# Mutating a minibinder against an excisionase family protein

The target is an excisionase family DNA binding protein from Alphaproteobacteria. Its binding site combines a helical surface with neighboring strand and loop residues, mixing nonpolar side chains with polar and charged ones.

Target sequence: MKLATPTDLEPLVVPINEGRRLAGNIGRTKFYELINDGKVRTVTIGRRRLVFVASIRELLEGSRVLPDQL

Starting minibinder, 94 residues: SKKAEKEFDKEMNSMADNNSGIIADDMIEKEGVEVSDKDKKKIIKLLKKIAKKKKKAVKKSGKFSKAAKKKLKREILKAFMKAAKKAIKAIAAN

Computed backbone of the complex, before any changes:
């Protein structure tokens, strides 16, 4: 099954901790590497640093081999 | 070469500038501490100073390969998290 496309119920941006959870609970060091490499994108709104959910989806779908992943 | 050294400096400075704010924000949120804009700027300055020291050590060795840069970036990111957490906890202790 493909990941669901964004719907009215899915946020467009999330805090970094939620972005890490959506990416499979990966560690902070790896997540920052992905941000630095441009594979995960962020924005600052007010005092909040937020992650574009679409960038996480793109990362996971671009890396996907068939859904029978180990 | 001086060209490779200049490109190394630019790449490492950009990485540090981009990630110091991100990691400061993330660590502040993780620790749940109210941090003033003034104190956040002090944290970011500390992180950039740490990155500069680590960059200088690698630059002196002359190792500008893609692998060496990747290793240094990972080390800087880990140092950023540790230093930001320590600084934030010190602020919370006041």
């Amino acid at each position: 099954m493909k990941l669901a496309t964004p719907t009215d119920l899915e946020p467009l941006v999330v805090p970094i901790n939620e972005g890490r959870r959506l990416a499979g609970n990966i560690g902070r060091t790896k997540f920052y590497e992905l941000i630095n490499d441009g594979k995960v994108r962020t924005v600052t709104i007010g005092r909040r640093r937020l992650v574009f959910v679409a960038s996480i989806r793109e990362l996971l779908e671009g890396s996907r081999v068939l859904p029978d992943q180990l | 070469s001086k060209k490779a050294e200049k490109e190394f400096d630019k790449e490492m400075n950009s990485m540090a500038d981009n990630n110091s704010g991100i990691i400061a924000d993330d660590m502040i949120e993780k620790e749940g501490v109210e941090v003033s804009d003034k104190d956040k700027k002090k944290i970011i300055k500390l992180l950039k100073k740490i990155a500069k020291k680590k960059k200088k050590a690698v630059k002196k060795s002359g190792k500008f390969s893609k692998a060496a840069k990747k290793k240094l970036k990972r080390e800087i990111l880990k140092a950023f998290m540790k230093a930001a957490k320590k600084a934030i906890k010190a602020i919370a202790a006041n």

Binder helix 1 lies across the target's Arg28, Tyr32, Ile35, Asn36 and Arg49. Helix 3 meets the target around Thr29, Tyr32 and Glu33, while helix 2 and the loop before it reach the target's Arg47.

All structures and outcomes here are predictions drawn from modelling the interface, and none has been measured. Each step makes one mutation in the working design, the best binder so far, and is compared with it.

## Step 1: Lys3 to Ser

Lys3, early in binder helix 1, has no steady contact with the target. Replacing it with serine is predicted to be harmless. Ser3 makes no steady contact either, which probably explains the result, although binder Arg74 picks up a contact with target Thr29. The working design keeps Lys3.

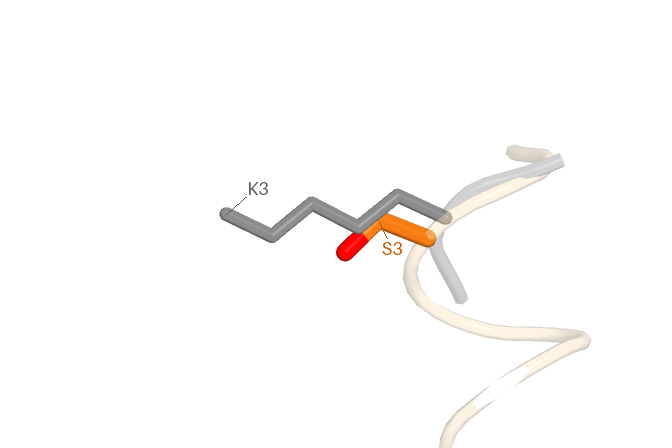
Lys3 to Ser, with the old side chain gray and the new one orange; target residues, blue in close-ups, are too distant to appear here. In every panel, a dashed line is a polar contact in that particular model; the text follows the consensus of the predictions, so the two can differ.

## Step 2: Met15 to Leu

Met15 in binder helix 1 rests against the target's Asn36. With leucine here, the binder is predicted to bind more tightly. Leu15 keeps that contact, and binder Asn18 gains a hydrogen bond to Asn36, while binder Val35 loses its backbone hydrogen bond to target Arg47. Leucine suits helices and is less flexible than methionine, so it may offer a steadier surface. Leu15 is carried forward.

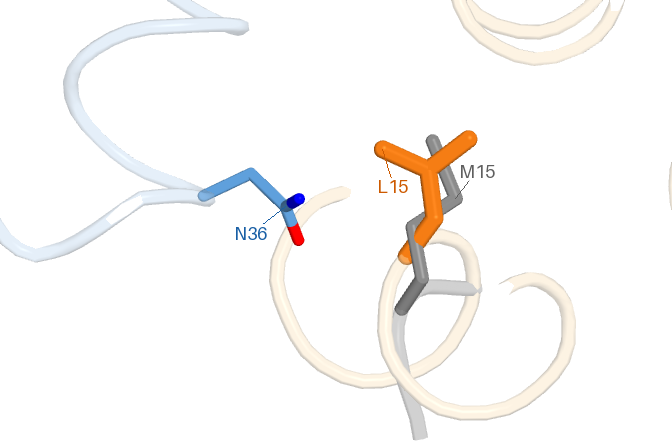
Met15 to Leu, beside target Asn36.

## Step 3: Lys70 to Arg

Lys70 in binder helix 3 has no lasting partner on the target. Arginine leaves the modelled interaction about as strong as before. Arg70 only grazes target Glu33 and Asp37, apparently too lightly to profit from their negative charge, and binder Asn18 loses its hydrogen bond. Lys70 stays.

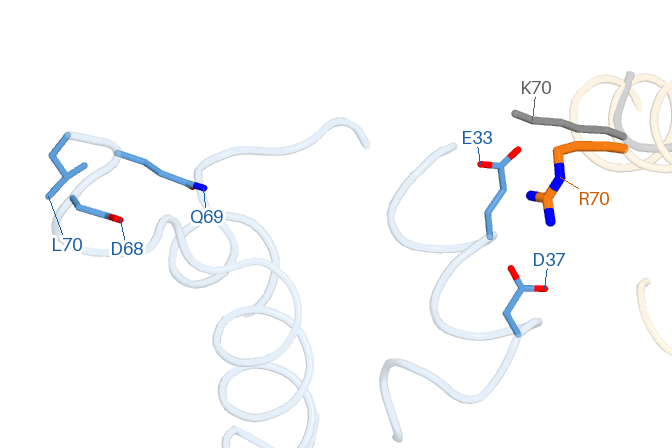
Lys70 to Arg, with target Glu33, Asp37 and Asp68 among the residues shown.

## Step 4: Glu29 to Phe

Glu29 in binder helix 1 just brushes the target's Pro15. Phenylalanine is computed to be strongly unfavorable. The ring settles against target Arg48, but binder Ile22 loses contact with target Tyr32. Accommodating the bulk may shift the helix, and removing a negative charge near target arginines may add to the cost. The mutation is dropped.

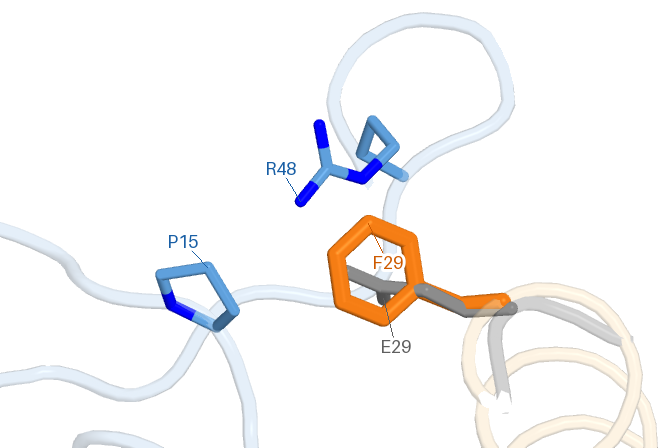
Glu29 to Phe, near target Pro15 and Arg48.

## Step 5: Ile23 to Val

Ile23 in binder helix 1 sits against the target's Tyr32. Trimming it to valine is predicted to make little difference. Val23 still meets the tyrosine, suggesting that a slightly smaller nonpolar group is enough, though the hydrogen bond from binder Asn18 disappears. The working design retains Ile23.

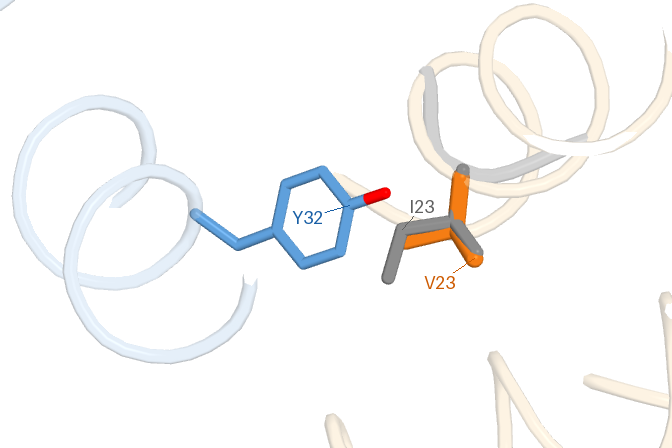
Ile23 to Val, next to target Tyr32.

## Step 6: Ile22 to Ala

From binder helix 1, Ile22 touches the target's Tyr32, Ile35 and Arg49. The alanine variant is predicted to bind much more weakly. Ala22 reaches only Arg49. Binder Asp25 also loses its packing and salt bridge with that arginine, and binder Lys78 parts from target Thr29. A methyl group probably leaves this space underfilled and loosens the surrounding interface. Ile22 is kept.

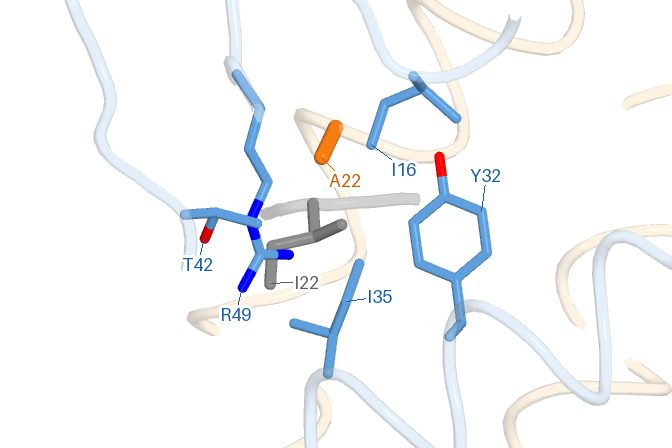
Ile22 to Ala, among target Ile16, Tyr32, Ile35, Thr42 and Arg49.

## Step 7: Lys66 to Glu

Lys66 in binder helix 3 forms no persistent target contact, and glutamate reverses its charge. The swap is computed to be neutral. Glu66 finds no partner and the other contacts are unchanged, so charge seems to matter little here. Lys66 remains.

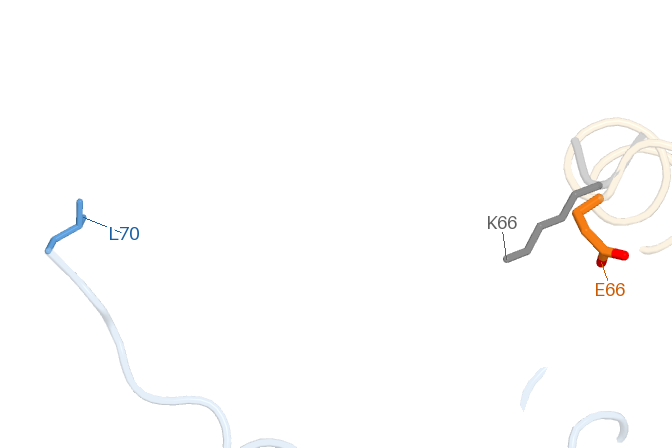
Lys66 to Glu, with target Leu70.

## Step 8: Ile23 to Arg

Arginine replaces binder Ile23, a nonpolar neighbor of the target's Tyr32. This is predicted to be very harmful. The variant cannot be placed reliably on the target, so its contacts are unknown. Since valine is tolerated, the likely trouble is a long, charged side chain in a snug space near the target's positive Arg28. Ile23 stays.

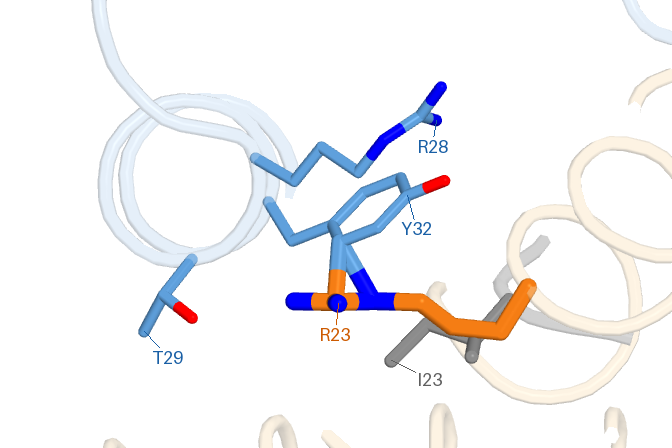
Ile23 to Arg, with target Arg28, Thr29 and Tyr32.

## Step 9: Gly21 to Tyr

Gly21 in binder helix 1 makes only glancing contact with the target's Arg49. With tyrosine, the modelled interaction gets much weaker. Tyr21 also just skims Arg49, and binder Asn18 loses its hydrogen bond. Harmless mutations lose that bond too, so the contacts do not explain the drop. Glycine is retained.

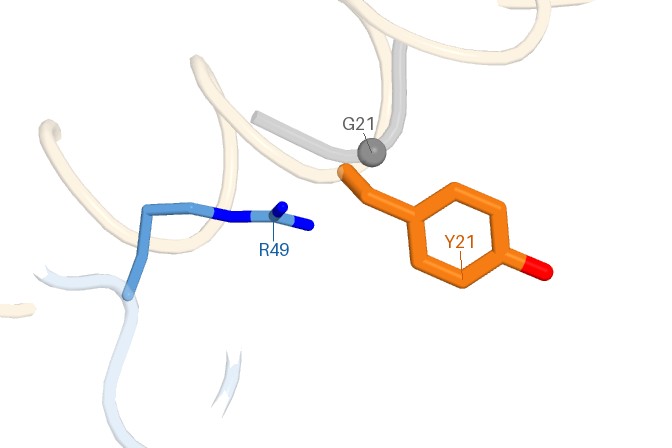
Gly21 to Tyr, near target Arg49.

## Step 10: Lys70 to Ser

Serine shortens binder Lys70, which has no steady target contact, and removes its charge. Predicted binding is about the same. Ser70 does not engage the target, and the backbone hydrogen bond from binder Val35 to target Arg47 returns without evident benefit. Together with the arginine result, this suggests a tolerant position. The working design is unchanged.

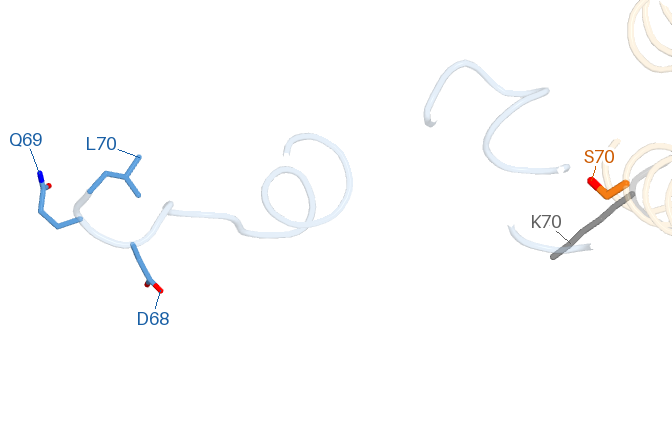
Lys70 to Ser, with target Asp68, Gln69 and Leu70.

## Step 11: Leu15 to Ile

Binder Leu15, which leans on the target's Asn36, becomes its isomer isoleucine. The variant is predicted to bind more weakly. Ile15 still contacts Asn36, but binder Asn18 no longer hydrogen bonds to it. Isoleucine branches closer to the backbone, a shape that may fit this part of the helix less well. Leu15 is kept.

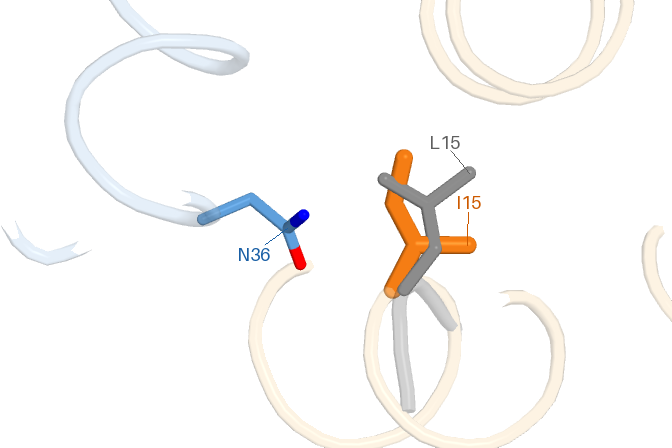
Leu15 to Ile, beside target Asn36.

## Step 12: Leu15 to Asn

Asparagine puts a polar amide where binder Leu15 meets the target's Asn36. The mutation is computed to be highly unfavorable. Asn15 hardly reaches Asn36, binder Asn18 loses its hydrogen bond, and binder Leu77 separates from target Glu33. Although its partner is polar, position 15 appears to need a nonpolar surface, with leucine the best shape tried. The working design keeps it.

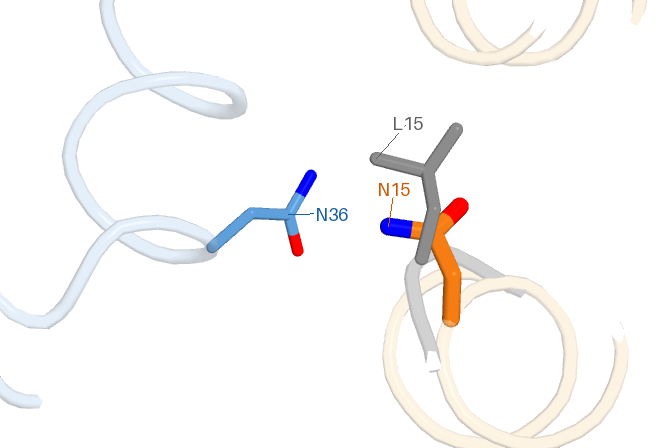
Leu15 to Asn, shown with target Asn36.

## Step 13: Asn19 to Met

In the working design, Asn19 of helix 1 only lightly touches the target's Tyr32 and Asn36. Methionine is predicted to be helpful. Met19 lies against target Tyr32, Ile35 and Asn36, while binder Ile22 gives up its contact with Tyr32. The longer, flexible, nonpolar side chain probably covers a patch that asparagine leaves partly open. Met19 joins Leu15 in the working design.

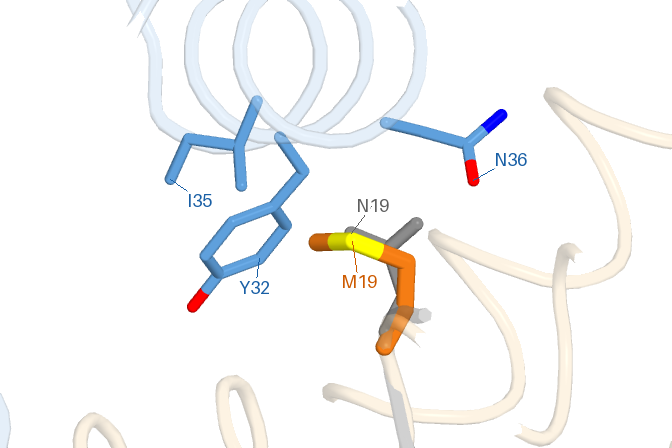
Asn19 to Met, with target Tyr32, Ile35 and Asn36.

## Step 14: Leu77 to Asp

Leu77 in binder helix 3 presses against the target's Tyr32 and Glu33. With aspartate, the binder is predicted to bind far more weakly. No dependable arrangement of the complex emerges, so new contacts cannot be assigned. Aspartate plausibly removes nonpolar cover from the tyrosine and brings a negative charge close to Glu33. Leu77 stays.

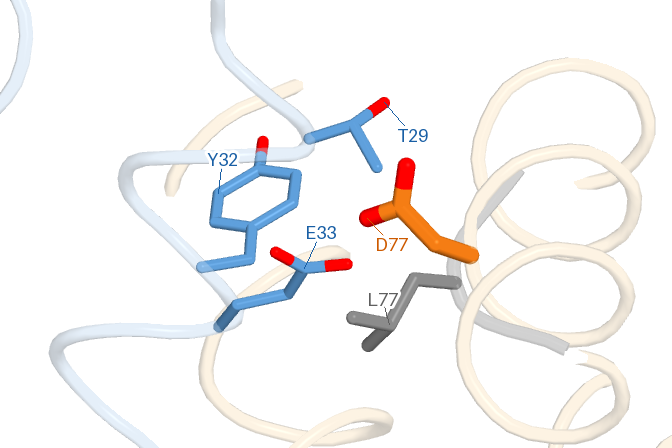
Leu77 to Asp, overlaid on the working design's pose, with target Thr29, Tyr32 and Glu33.

## Step 15: Glu29 to Asp

Binder Glu29, in marginal contact with the target's Pro15, is shortened by one carbon. The modelled interaction is essentially unchanged. Asp29 brushes target Arg48 instead. Unlike phenylalanine, it preserves the charge and adds no bulk, either of which could explain the tolerance. Glu29 remains.

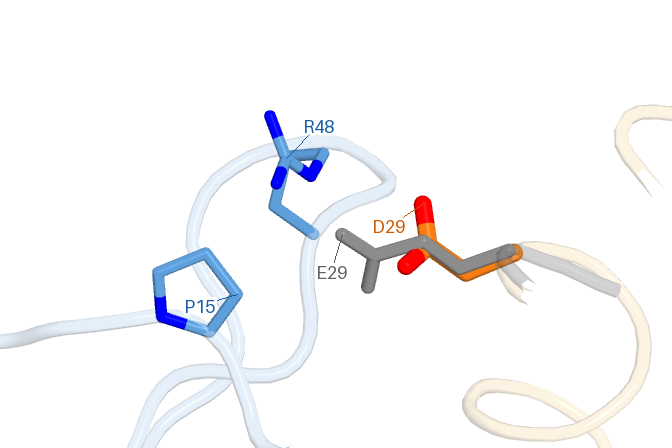
Glu29 to Asp, near target Pro15 and Arg48.

## Step 16: Asp26 to Glu

Asp26 in binder helix 1 nestles against the target's Ile16 and Tyr32, with a salt bridge to Arg28 and a hydrogen bond to Tyr32. Lengthening it to glutamate is computed to be unfavorable. Glu26 keeps the packing and salt bridge but loses the hydrogen bond, and binder Met27 loses contact with target Arg28. The charge is the same, so the placement of the carboxylate probably matters. Asp26 is retained.

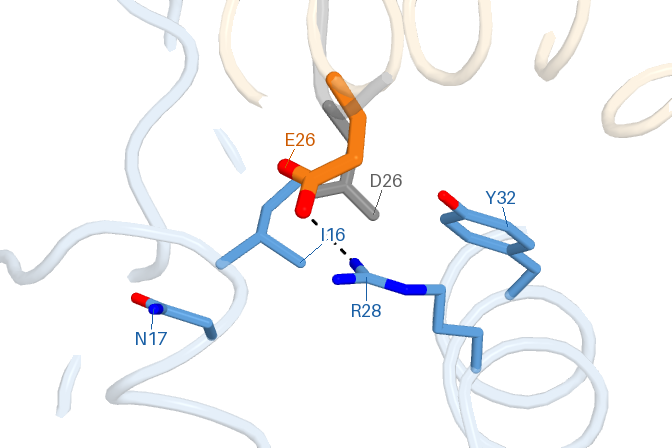
Asp26 to Glu, among target Ile16, Asn17, Arg28 and Tyr32.

## The final design and what the target favors

The best design overall comes from step 13 and carries Met15 to Leu and Asn19 to Met. It is predicted to bind much more tightly than the starting design, and its interface is modelled with confidence.

Final sequence: SKKAEKEFDKEMNSLADNMSGIIADDMIEKEGVEVSDKDKKKIIKLLKKIAKKKKKAVKKSGKFSKAAKKKLKREILKAFMKAAKKAIKAIAAN

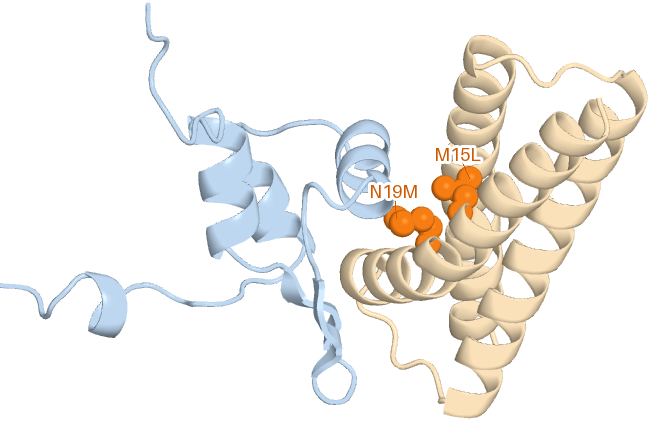
The final complex, with the target pale blue, the binder pale orange and the mutated side chains Leu15 and Met19 as orange spheres.

The predictions favor nonpolar cover over the target's Tyr32, Ile35 and Asn36. On the binder, that means leucine at 15, methionine at 19, isoleucine at 22, isoleucine or valine at 23, and leucine at 77. Beside this patch, they favor aspartate at 26, which pairs with target Arg28 while hydrogen bonding to Tyr32.

Salt bridges also join binder Asp25, Asp37 and Arg74 to target Arg49, Arg47 and Glu33, respectively, and binder Met81 covers target Arg28, Thr29 and Tyr32, though no step tests these binder positions. Positions 3, 66 and 70 tolerate the mutations tried but offer no predicted gain.

The modelling argues against arginine at binder position 23, aspartate at 77, isoleucine or asparagine at 15, shrinking Ile22 to alanine and lengthening Asp26. It also disfavors the aromatic rings tried at 21 and 29, even though the original residues there scarcely meet the target.